Interviewer: How does this minibinder sit on xanthine phosphoribosyltransferase from Heliobacterium modesticaldum?

The target is: MQELKDRILAEGEVIGTHILKVDTFLNHQIDPAFILRMGKELADRFAGAGITRVLTVEASGIAVASAVALSLNVPVVFAKKKQASTQSDVYTSQIYSFTRQESVNITVSKKFLPADDVVLIVDDFLAHGEALKGLVDIVRQSGAGLAGAGIVIEKLFQRGGAALRAEGMRIETLAAIERMEPGKIVFA

The starting design is: MTKEAKELYKQLQDALDDLFYFIQELYDEEDDEDYPNNFTKKEMRKMVEFGDMQSAKVKKLKNTNDLEAIKKALNELQDYLYKIKNR

Predicted starting complex, target first:
């Protein structure tokens, strides 16, 4: 999506060769009109897949996931990051946290993910893919169909996306970054 | 690359990835009052500089079959990771 690439070049902060901050329109301040255009682009790429529900994880992916779900005219559900719950009616998976050196639980109420759904997973970033793996695991537990994942920004120099695609997952990415350094970003 | 070199080089790539995932999460937590990180912005910049130097070293070791150089780079990364994780 050329508009997103242009905005990353104009407003993104590149720190060294591996860190990108997009706080001005995606990860802290939200540009609603732009989020809606990105959501429509991801939704259009999955047209005809029979998607009935969008799934994401809190917090940063919810805005984009809602925009995609609006364009598909389906509900969006987000996994909550919670400590072990007394709730018995949830699907649970785990996402590894590198700074905490431990897995964090994510949960989805079973009533909001029926087995006859066809799910699209949506998230803002794909680098190591731990969040995406956790959400895929939840969809598998539910017995719902998985159409794939829609991603705003992918860091191709980090191998999470390649690993998931090698397992057969369809991943659509609006901006795929091949490499970067301060003042220069190379898109795929 | 020999099978031995490929396996050891993969461990080196994984260690480099772990370093940058750790650094990225520190930047993601920068303004989080509930999970303040223990690193200053200056310290985080030094970590990025170390990571970038290691990334360049790792690129030079690709397809070399130099097991001793790959082991040395891996040990340096693992030692650094241990220090920052146990600070």
């Amino acid at each position: 999506m050329q508009e997103l690439k242009d905005r990353i070049l104009a407003e993104g902060e590149v720190i060294g060769t591996h860190i990108l901050k997009v706080d001005t329109f995606l990860n802290h301040q939200i540009d609603p009109a732009f989020i809606l255009r990105m959501g429509k682009e991801l939704a259009d790429r999955f047209a005809g897949a029979g998607i009935t529900r969008v799934l994401t994880v809190e917090a940063s992916g919810i805005a984009v996931a809602s925009a995609v779900a609006l364009s598909l005219n389906v509900p969006v559900v987000f996994a909550k990051k919670k400590q072990a719950s007394t709730q018995s009616d949830v699907y649970t998976s785990q996402i590894y946290s590198f700074t905490r050196q431990e897995s964090v639980n994510i949960t989805v109420s079973k009533k909001f993910l029926p087995a006859d759904d066809v799910v699209l997973i949506v998230d803002d970033f794909l680098a190591h893919g731990e969040a995406l793996k956790g959400l895929v695991d939840i969809v598998r537990q539910s017995g719902a169909g998985l159409a794939g994942a829609g991603i705003v920004i992918e860091k191709l120099f980090q191998r999470g996306g390649a690993a998931l695609r090698a397992e057969g997952m369809r991943i659509e990415t609006l901006a795929a970054i091949e490499r970067m350094e301060p003042g220069k970003i190379v898109f795929a | 690359m020999t099978k031995e070199a490929k396996e050891l080089y993969k461990q080196l790539q994984d260690a480099l990835d772990d370093l940058f995932y750790f650094i990225q999460e520190l930047y993601d937590e920068e303004d989080d009052e509930d999970y303040p990180n223990n690193f200053t912005k200056k310290e985080m910049r030094k970590m990025v500089e170390f990571g970038d130097m290691q990334s360049a070293k790792v690129k030079k070791l690709k397809n070399t079959n130099d097991l001793e150089a790959i082991k040395k780079a891996l040990n340096e990364l693992q030692d650094y990771l241990y220090k920052i994780k146990n600070r």

Designer: Its first helix runs from target R159 across to target I19, F98 and T99, while its second lies against target I15 through T17. All structures and effects on binding here are computed from a model's assessment of the interface, not measured.

Interviewer: Take the candidate F20Y+E29T. F20 rests on target H18, and E29 hydrogen-bonds to target T99.

Designer: Predicted binding is unchanged, so the start remains the working design. Y20 keeps the contact and T29 loses its own, suggesting that hydrogen bond is dispensable.

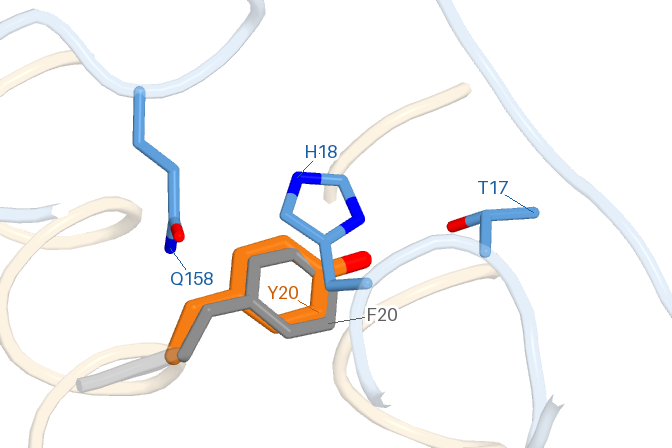
F20Y near target T17, H18 and Q158, with the old side chain gray, the new orange and target residues blue. Throughout, dashed lines are the polar contacts of just the one model drawn; only those that persist from model to model count as bonds in the text.

Interviewer: What about K10E+Q24K+D52N? K10 has no lasting contact, Q24 touches target I19 and hydrogen-bonds to target K155, and D52 bonds to target T17.

Designer: It ranks far worse, with no reliable placement. Lysine may repel target K155, and asparagine may weaken the bonds to target T17, but neither effect is isolated.

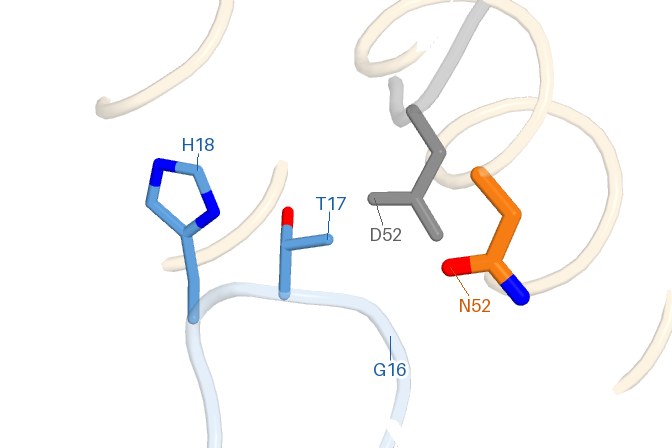
D52N beside target G16, T17 and H18.

Interviewer: And F20Y+E29Q, at the contacts with target H18 and T99?

Designer: The ranking holds level. Both contacts survive, so apparently neither a hydroxyl at position 20 nor the charge at 29 matters much.

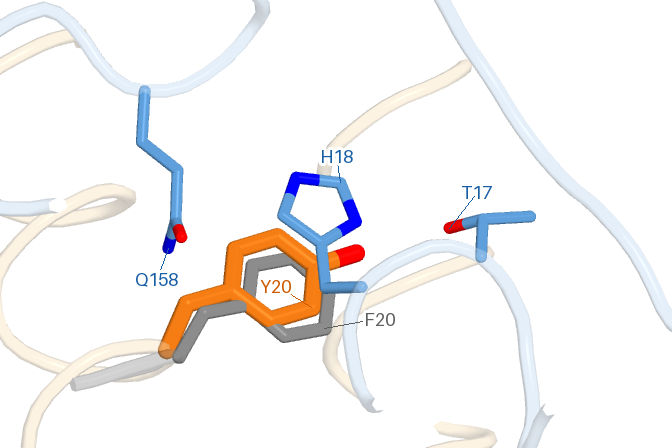
F20Y with target T17, H18 and Q158.

Interviewer: D17Y+Y21H+Y27L? D17 forms a salt bridge with target R159, Y21 nestles among target F98, A127, H128 and Q158, and Y27 covers target I15 and I19.

Designer: Predicted binding is sharply reduced, and no dependable pose emerges. Losing a charge pair along with the tyrosines' packing may be too much at once.

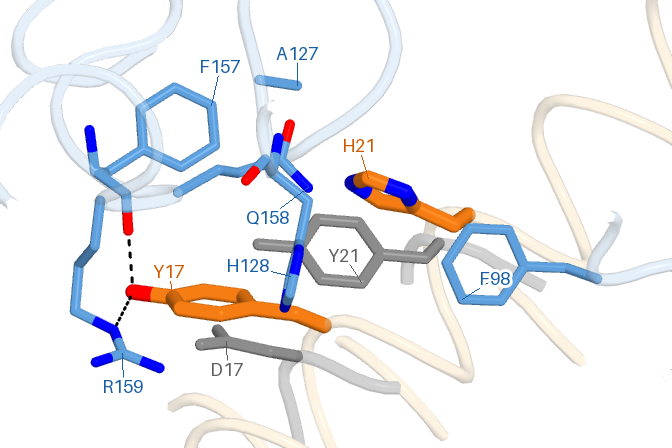
Y21H and D17Y near target F98, H128, Q158 and R159.

Interviewer: Y21F+F22L+I23T changes that same Y21, plus F22 on target F98 and T99, and I23 on target I19.

Designer: It ranks worse. L22 and T23 keep their partners, but F21 no longer reaches target A127 or Q158. Smaller side chains may fill the interface less well.

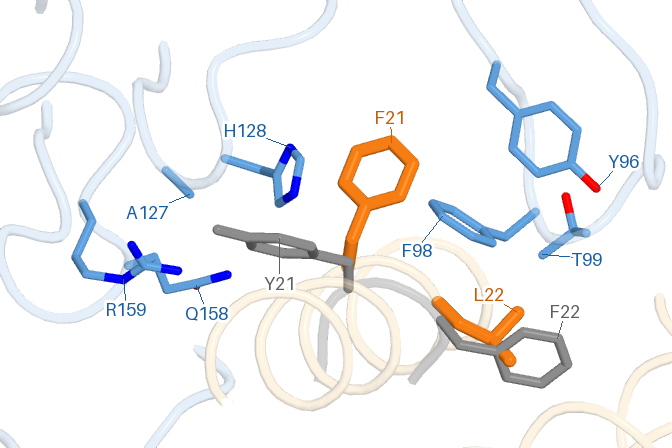
Y21F and F22L near target F98, T99, A127 and Q158.

Interviewer: E30W+Y35W alters the binder's loop, where E30 pairs with target K21 and Y35 leans on target R100.

Designer: Predicted binding is reduced. W35 keeps its contact, while W30 finds no stable partner. The lost salt bridge is a plausible cause.

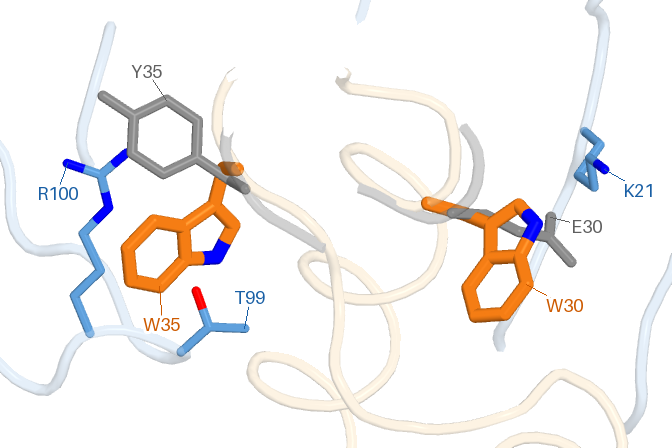
Y35W and E30W with target K21, T99 and R100.

Interviewer: F20H+E25Y+E29Q? F20 meets target H18, E29 meets target T99, and E25 hydrogen-bonds along target S97 through T99, backbone included.

Designer: This ranks worse. H20 keeps its partner, Q29 disengages, and Y25 merely rests on target T99. A bulky ring probably cannot reproduce the carboxylate's hydrogen bonds and may displace its neighbors.

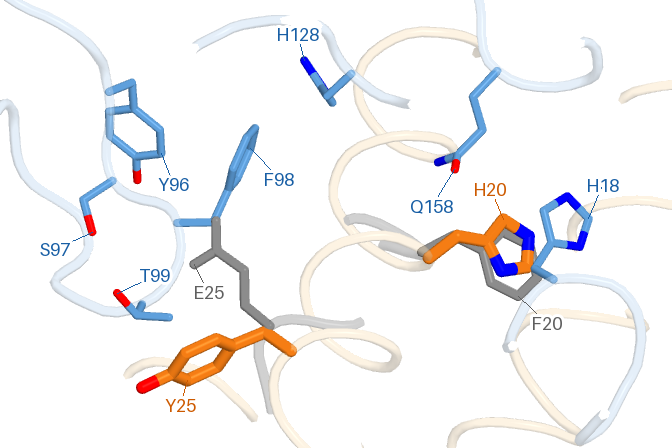
E25Y and F20H near target H18, S97, F98 and T99.

Interviewer: How does E25Y+D52H fare? Those acids hydrogen-bond around target T99 and T17, respectively.

Designer: It ranks far worse, without a trustworthy pose. E25Y still allowed a pose in the previous candidate, so suspicion falls on losing D52, or on the combination.

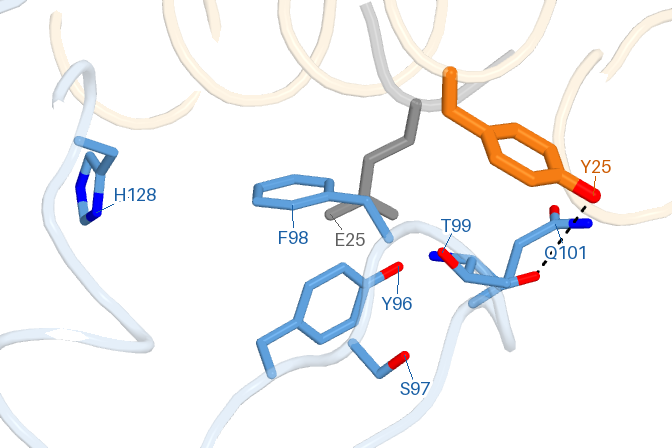
E25Y beside target S97, F98 and T99.

Interviewer: S55Y+L77I? S55 only grazes target H18, and L77 has no regular target contact.

Designer: Predicted binding is improved, and this becomes the working design. Y55 lies against target T17 and H18, while I77 stays uninvolved. The ring probably covers surface that serine could scarcely reach, although the substitutions are not separated.

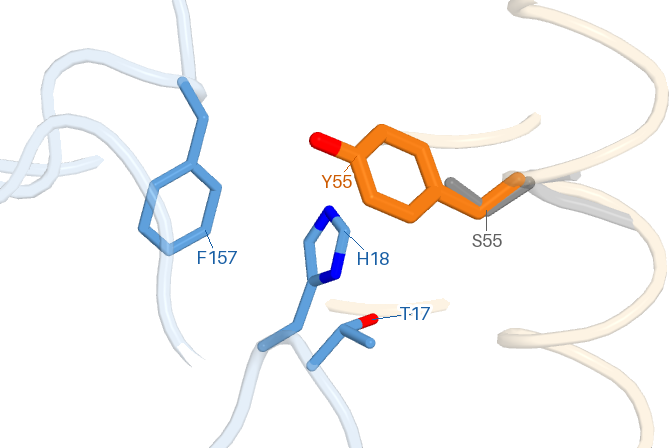
S55Y near target T17, H18 and F157.

Interviewer: Y21D+R45L+K60A? Y21 sits among target F98, A127, H128 and Q158. R45 pairs with target E13 and touches target I15, and K60 has no target partner.

Designer: It ranks better, and all three carry forward. D21 touches target F98 and hydrogen-bonds to target Q158, while L45 only brushes target I15. Binder D17 trades its salt bridge for packing against target H128 and Q158. A smaller polar residue at 21 may let the helix settle differently, but the credit belongs to the set.

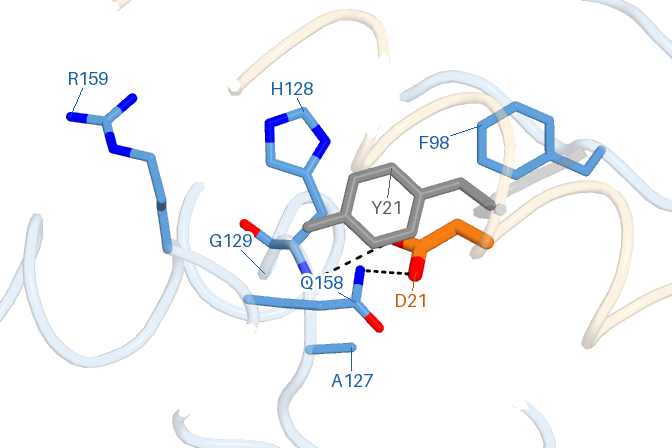
Y21D among target F98, H128, Q158 and R159.

Interviewer: F20L+Y55H? Both rings touch target H18, and Y55 also meets target T17.

Designer: Predicted binding is reduced. L20 contacts target H18 and Q158, but H55 moves to target F157. The larger rings probably cover this target loop better.

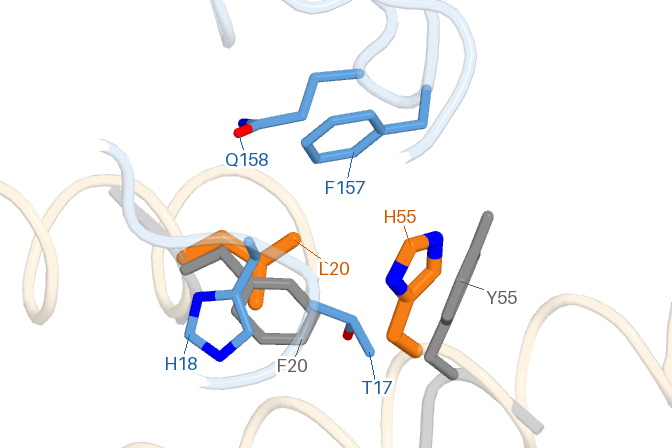
F20L and Y55H with target T17, H18, F157 and Q158.

Interviewer: K10E+I23Y? K10 now lies against the similarly charged target R159, and I23 against target I19.

Designer: That ranks worse. E10 touches target R159 without forming a salt bridge, and Y23 adds contact with target H18 as Y55 loses it. Crowding by the new ring could outweigh any relief of repulsion.

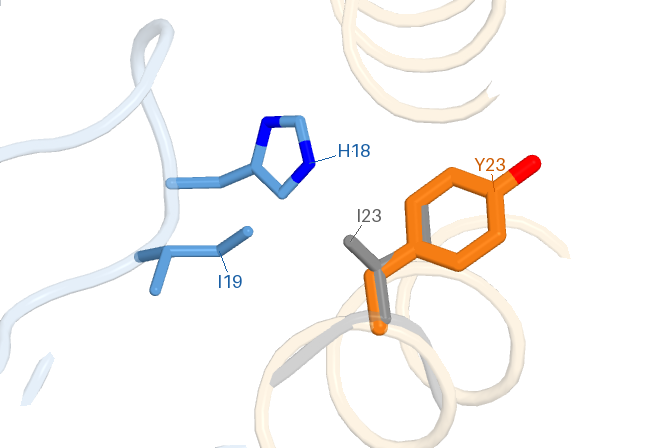
I23Y beside target H18 and I19.

Interviewer: Consider F20M+Y27F+K85Q. F20 touches target H18, Y27 target I15 and I19, and K85 target Y96 and F98.

Designer: Predicted binding is unchanged, so the working design stays. M20 and F27 preserve the packing, and Q85 shifts to target R100. The hydroxyl of Y27 seems unnecessary on those hydrophobic side chains.

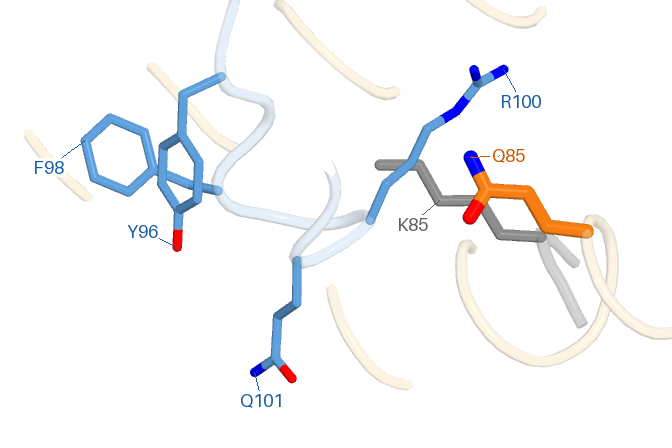
K85Q near target Y96, F98 and R100.

Interviewer: D18L+I23V? D18 hydrogen-bonds to target H128, and I23 rests on target I19.

Designer: It ranks about the same. L18 lies against target F98 and H128, perhaps compensating for the lost bond, and V23 still reaches target I19.

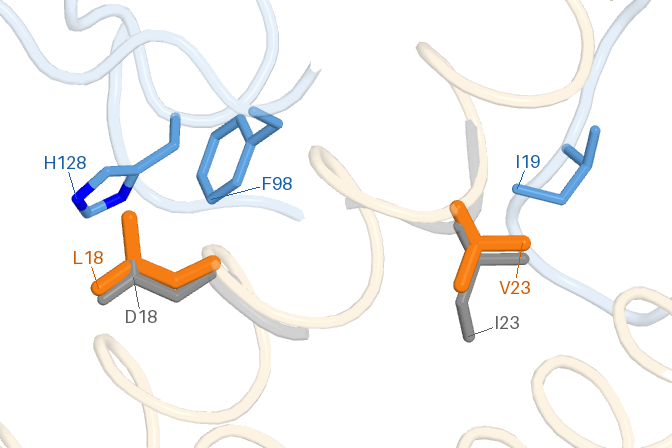
D18L and I23V with target I19, F98 and H128.

Interviewer: E25S+K85Y? E25 bonds to the backbone of target F98 and T99, and K85 lies along target Y96 and F98.

Designer: There is no real change in rank, although S25 loses contact and Y85 just skims target Q101. The contacts don't explain this tolerance, but E25 appears optional in this design.

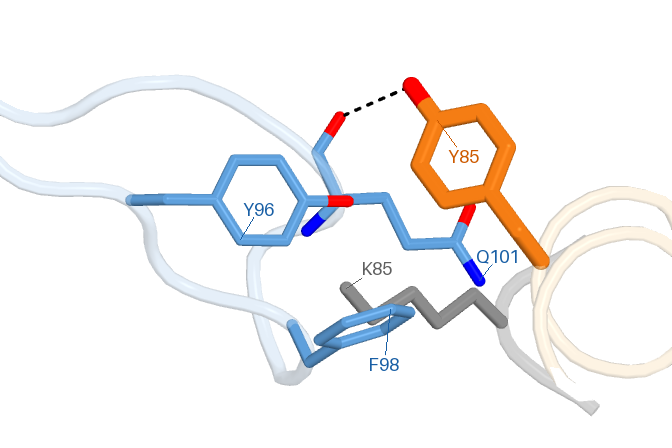
K85Y near target Y96, F98 and Q101.

Interviewer: What of Q11E+K41R+E76A, where none of the old residues consistently touches the target?

Designer: Predicted binding is unchanged, and nothing carries forward. Only R41 engages, pairing with target E13 but approaching the positive target K21. Attraction and repulsion may cancel.

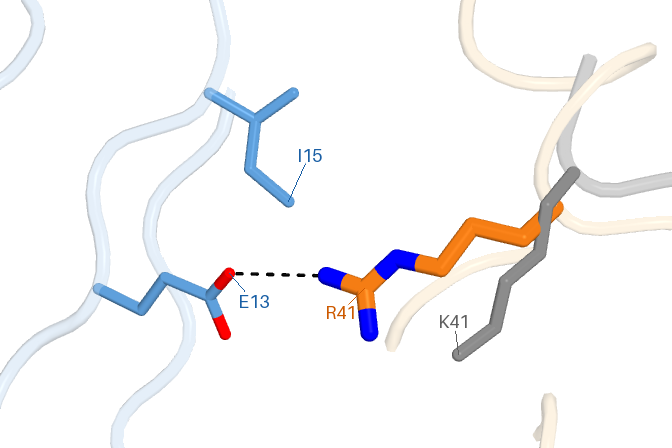
K41R beside target E13 and I15.

Interviewer: And Y27F+N37Q+K41R? Y27 covers target I15 and I19, while N37 and K41 lack target partners.

Designer: It ranks better and becomes the working design. F27 keeps that packing and adds target K21, including a backbone hydrogen bond. R41 pairs with target E13, and Q37 stays free. Y27F and K41R each appeared in neutral candidates, so they may cooperate, though N37Q could contribute.

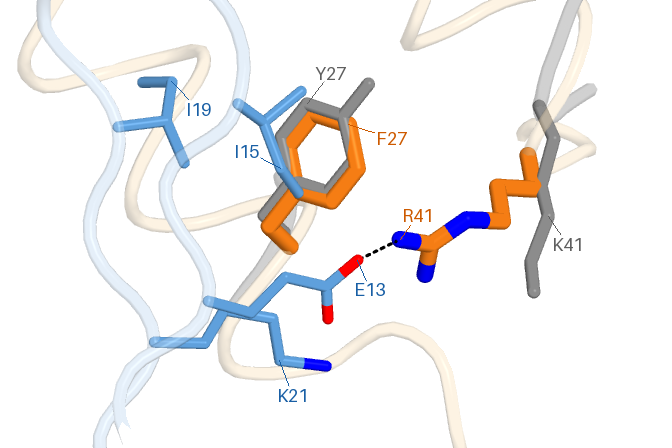
Y27F and K41R with target E13, I15, I19 and K21.

Interviewer: Q24V+E30R+L74F? Q24 hydrogen-bonds to target K155 and the backbone of target L20, E30 pairs with target K21, and L74 grazes target F98.

Designer: Predicted binding is reduced, and the binder shifts. R30 pairs with target D123 and D124, V24 touches target H18, and F74 is out of contact. The new salt bridges apparently cannot replace the original polar contacts.

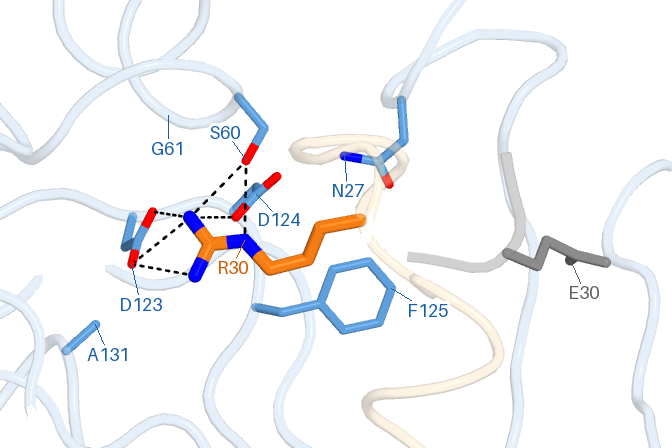
E30R near target N27, S60, D123 and D124, with the old binder laid onto the new pose.

Interviewer: Which design ranks best overall?

Designer: The one carrying Y21D+Y27F+N37Q+K41R+R45L+S55Y+K60A+L77I. It ranks far better than the start, with a confidently predicted interface.

Its sequence is: MTKEAKELYKQLQDALDDLFDFIQELFDEEDDEDYPQNFTRKEMLKMVEFGDMQYAKVKALKNTNDLEAIKKALNEIQDYLYKIKNR

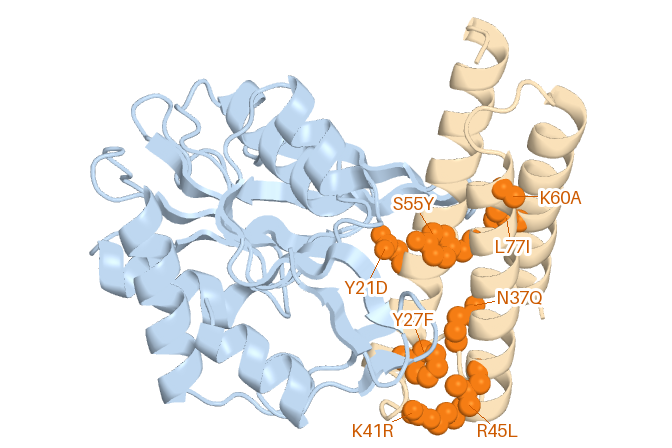
The final complex, with target pale blue, binder pale orange and side chains that differ from the start as orange spheres.

Interviewer: So what does this target want from a binder?

Designer: The predictions favor hydrophobic cover for target I15 and I19, from F27, V48 and a compact aliphatic residue at 23. Around target T17 and H18, they favor D52's hydrogen bonds, Y55's ring, and phenylalanine, tyrosine or methionine at 20.

Polar partners surround that packing: D14 for target R159, D21 for target Q158, Q24 for target K155 and L20, E30 for target K21, and R41, alongside F27, for target E13. Binder positions 29 and 85 look tolerant.

The predictions disfavor tyrosine at 23 or 25 and replacing Q24, E30 or D52. Because every candidate combines substitutions, these preferences for single positions remain inferences.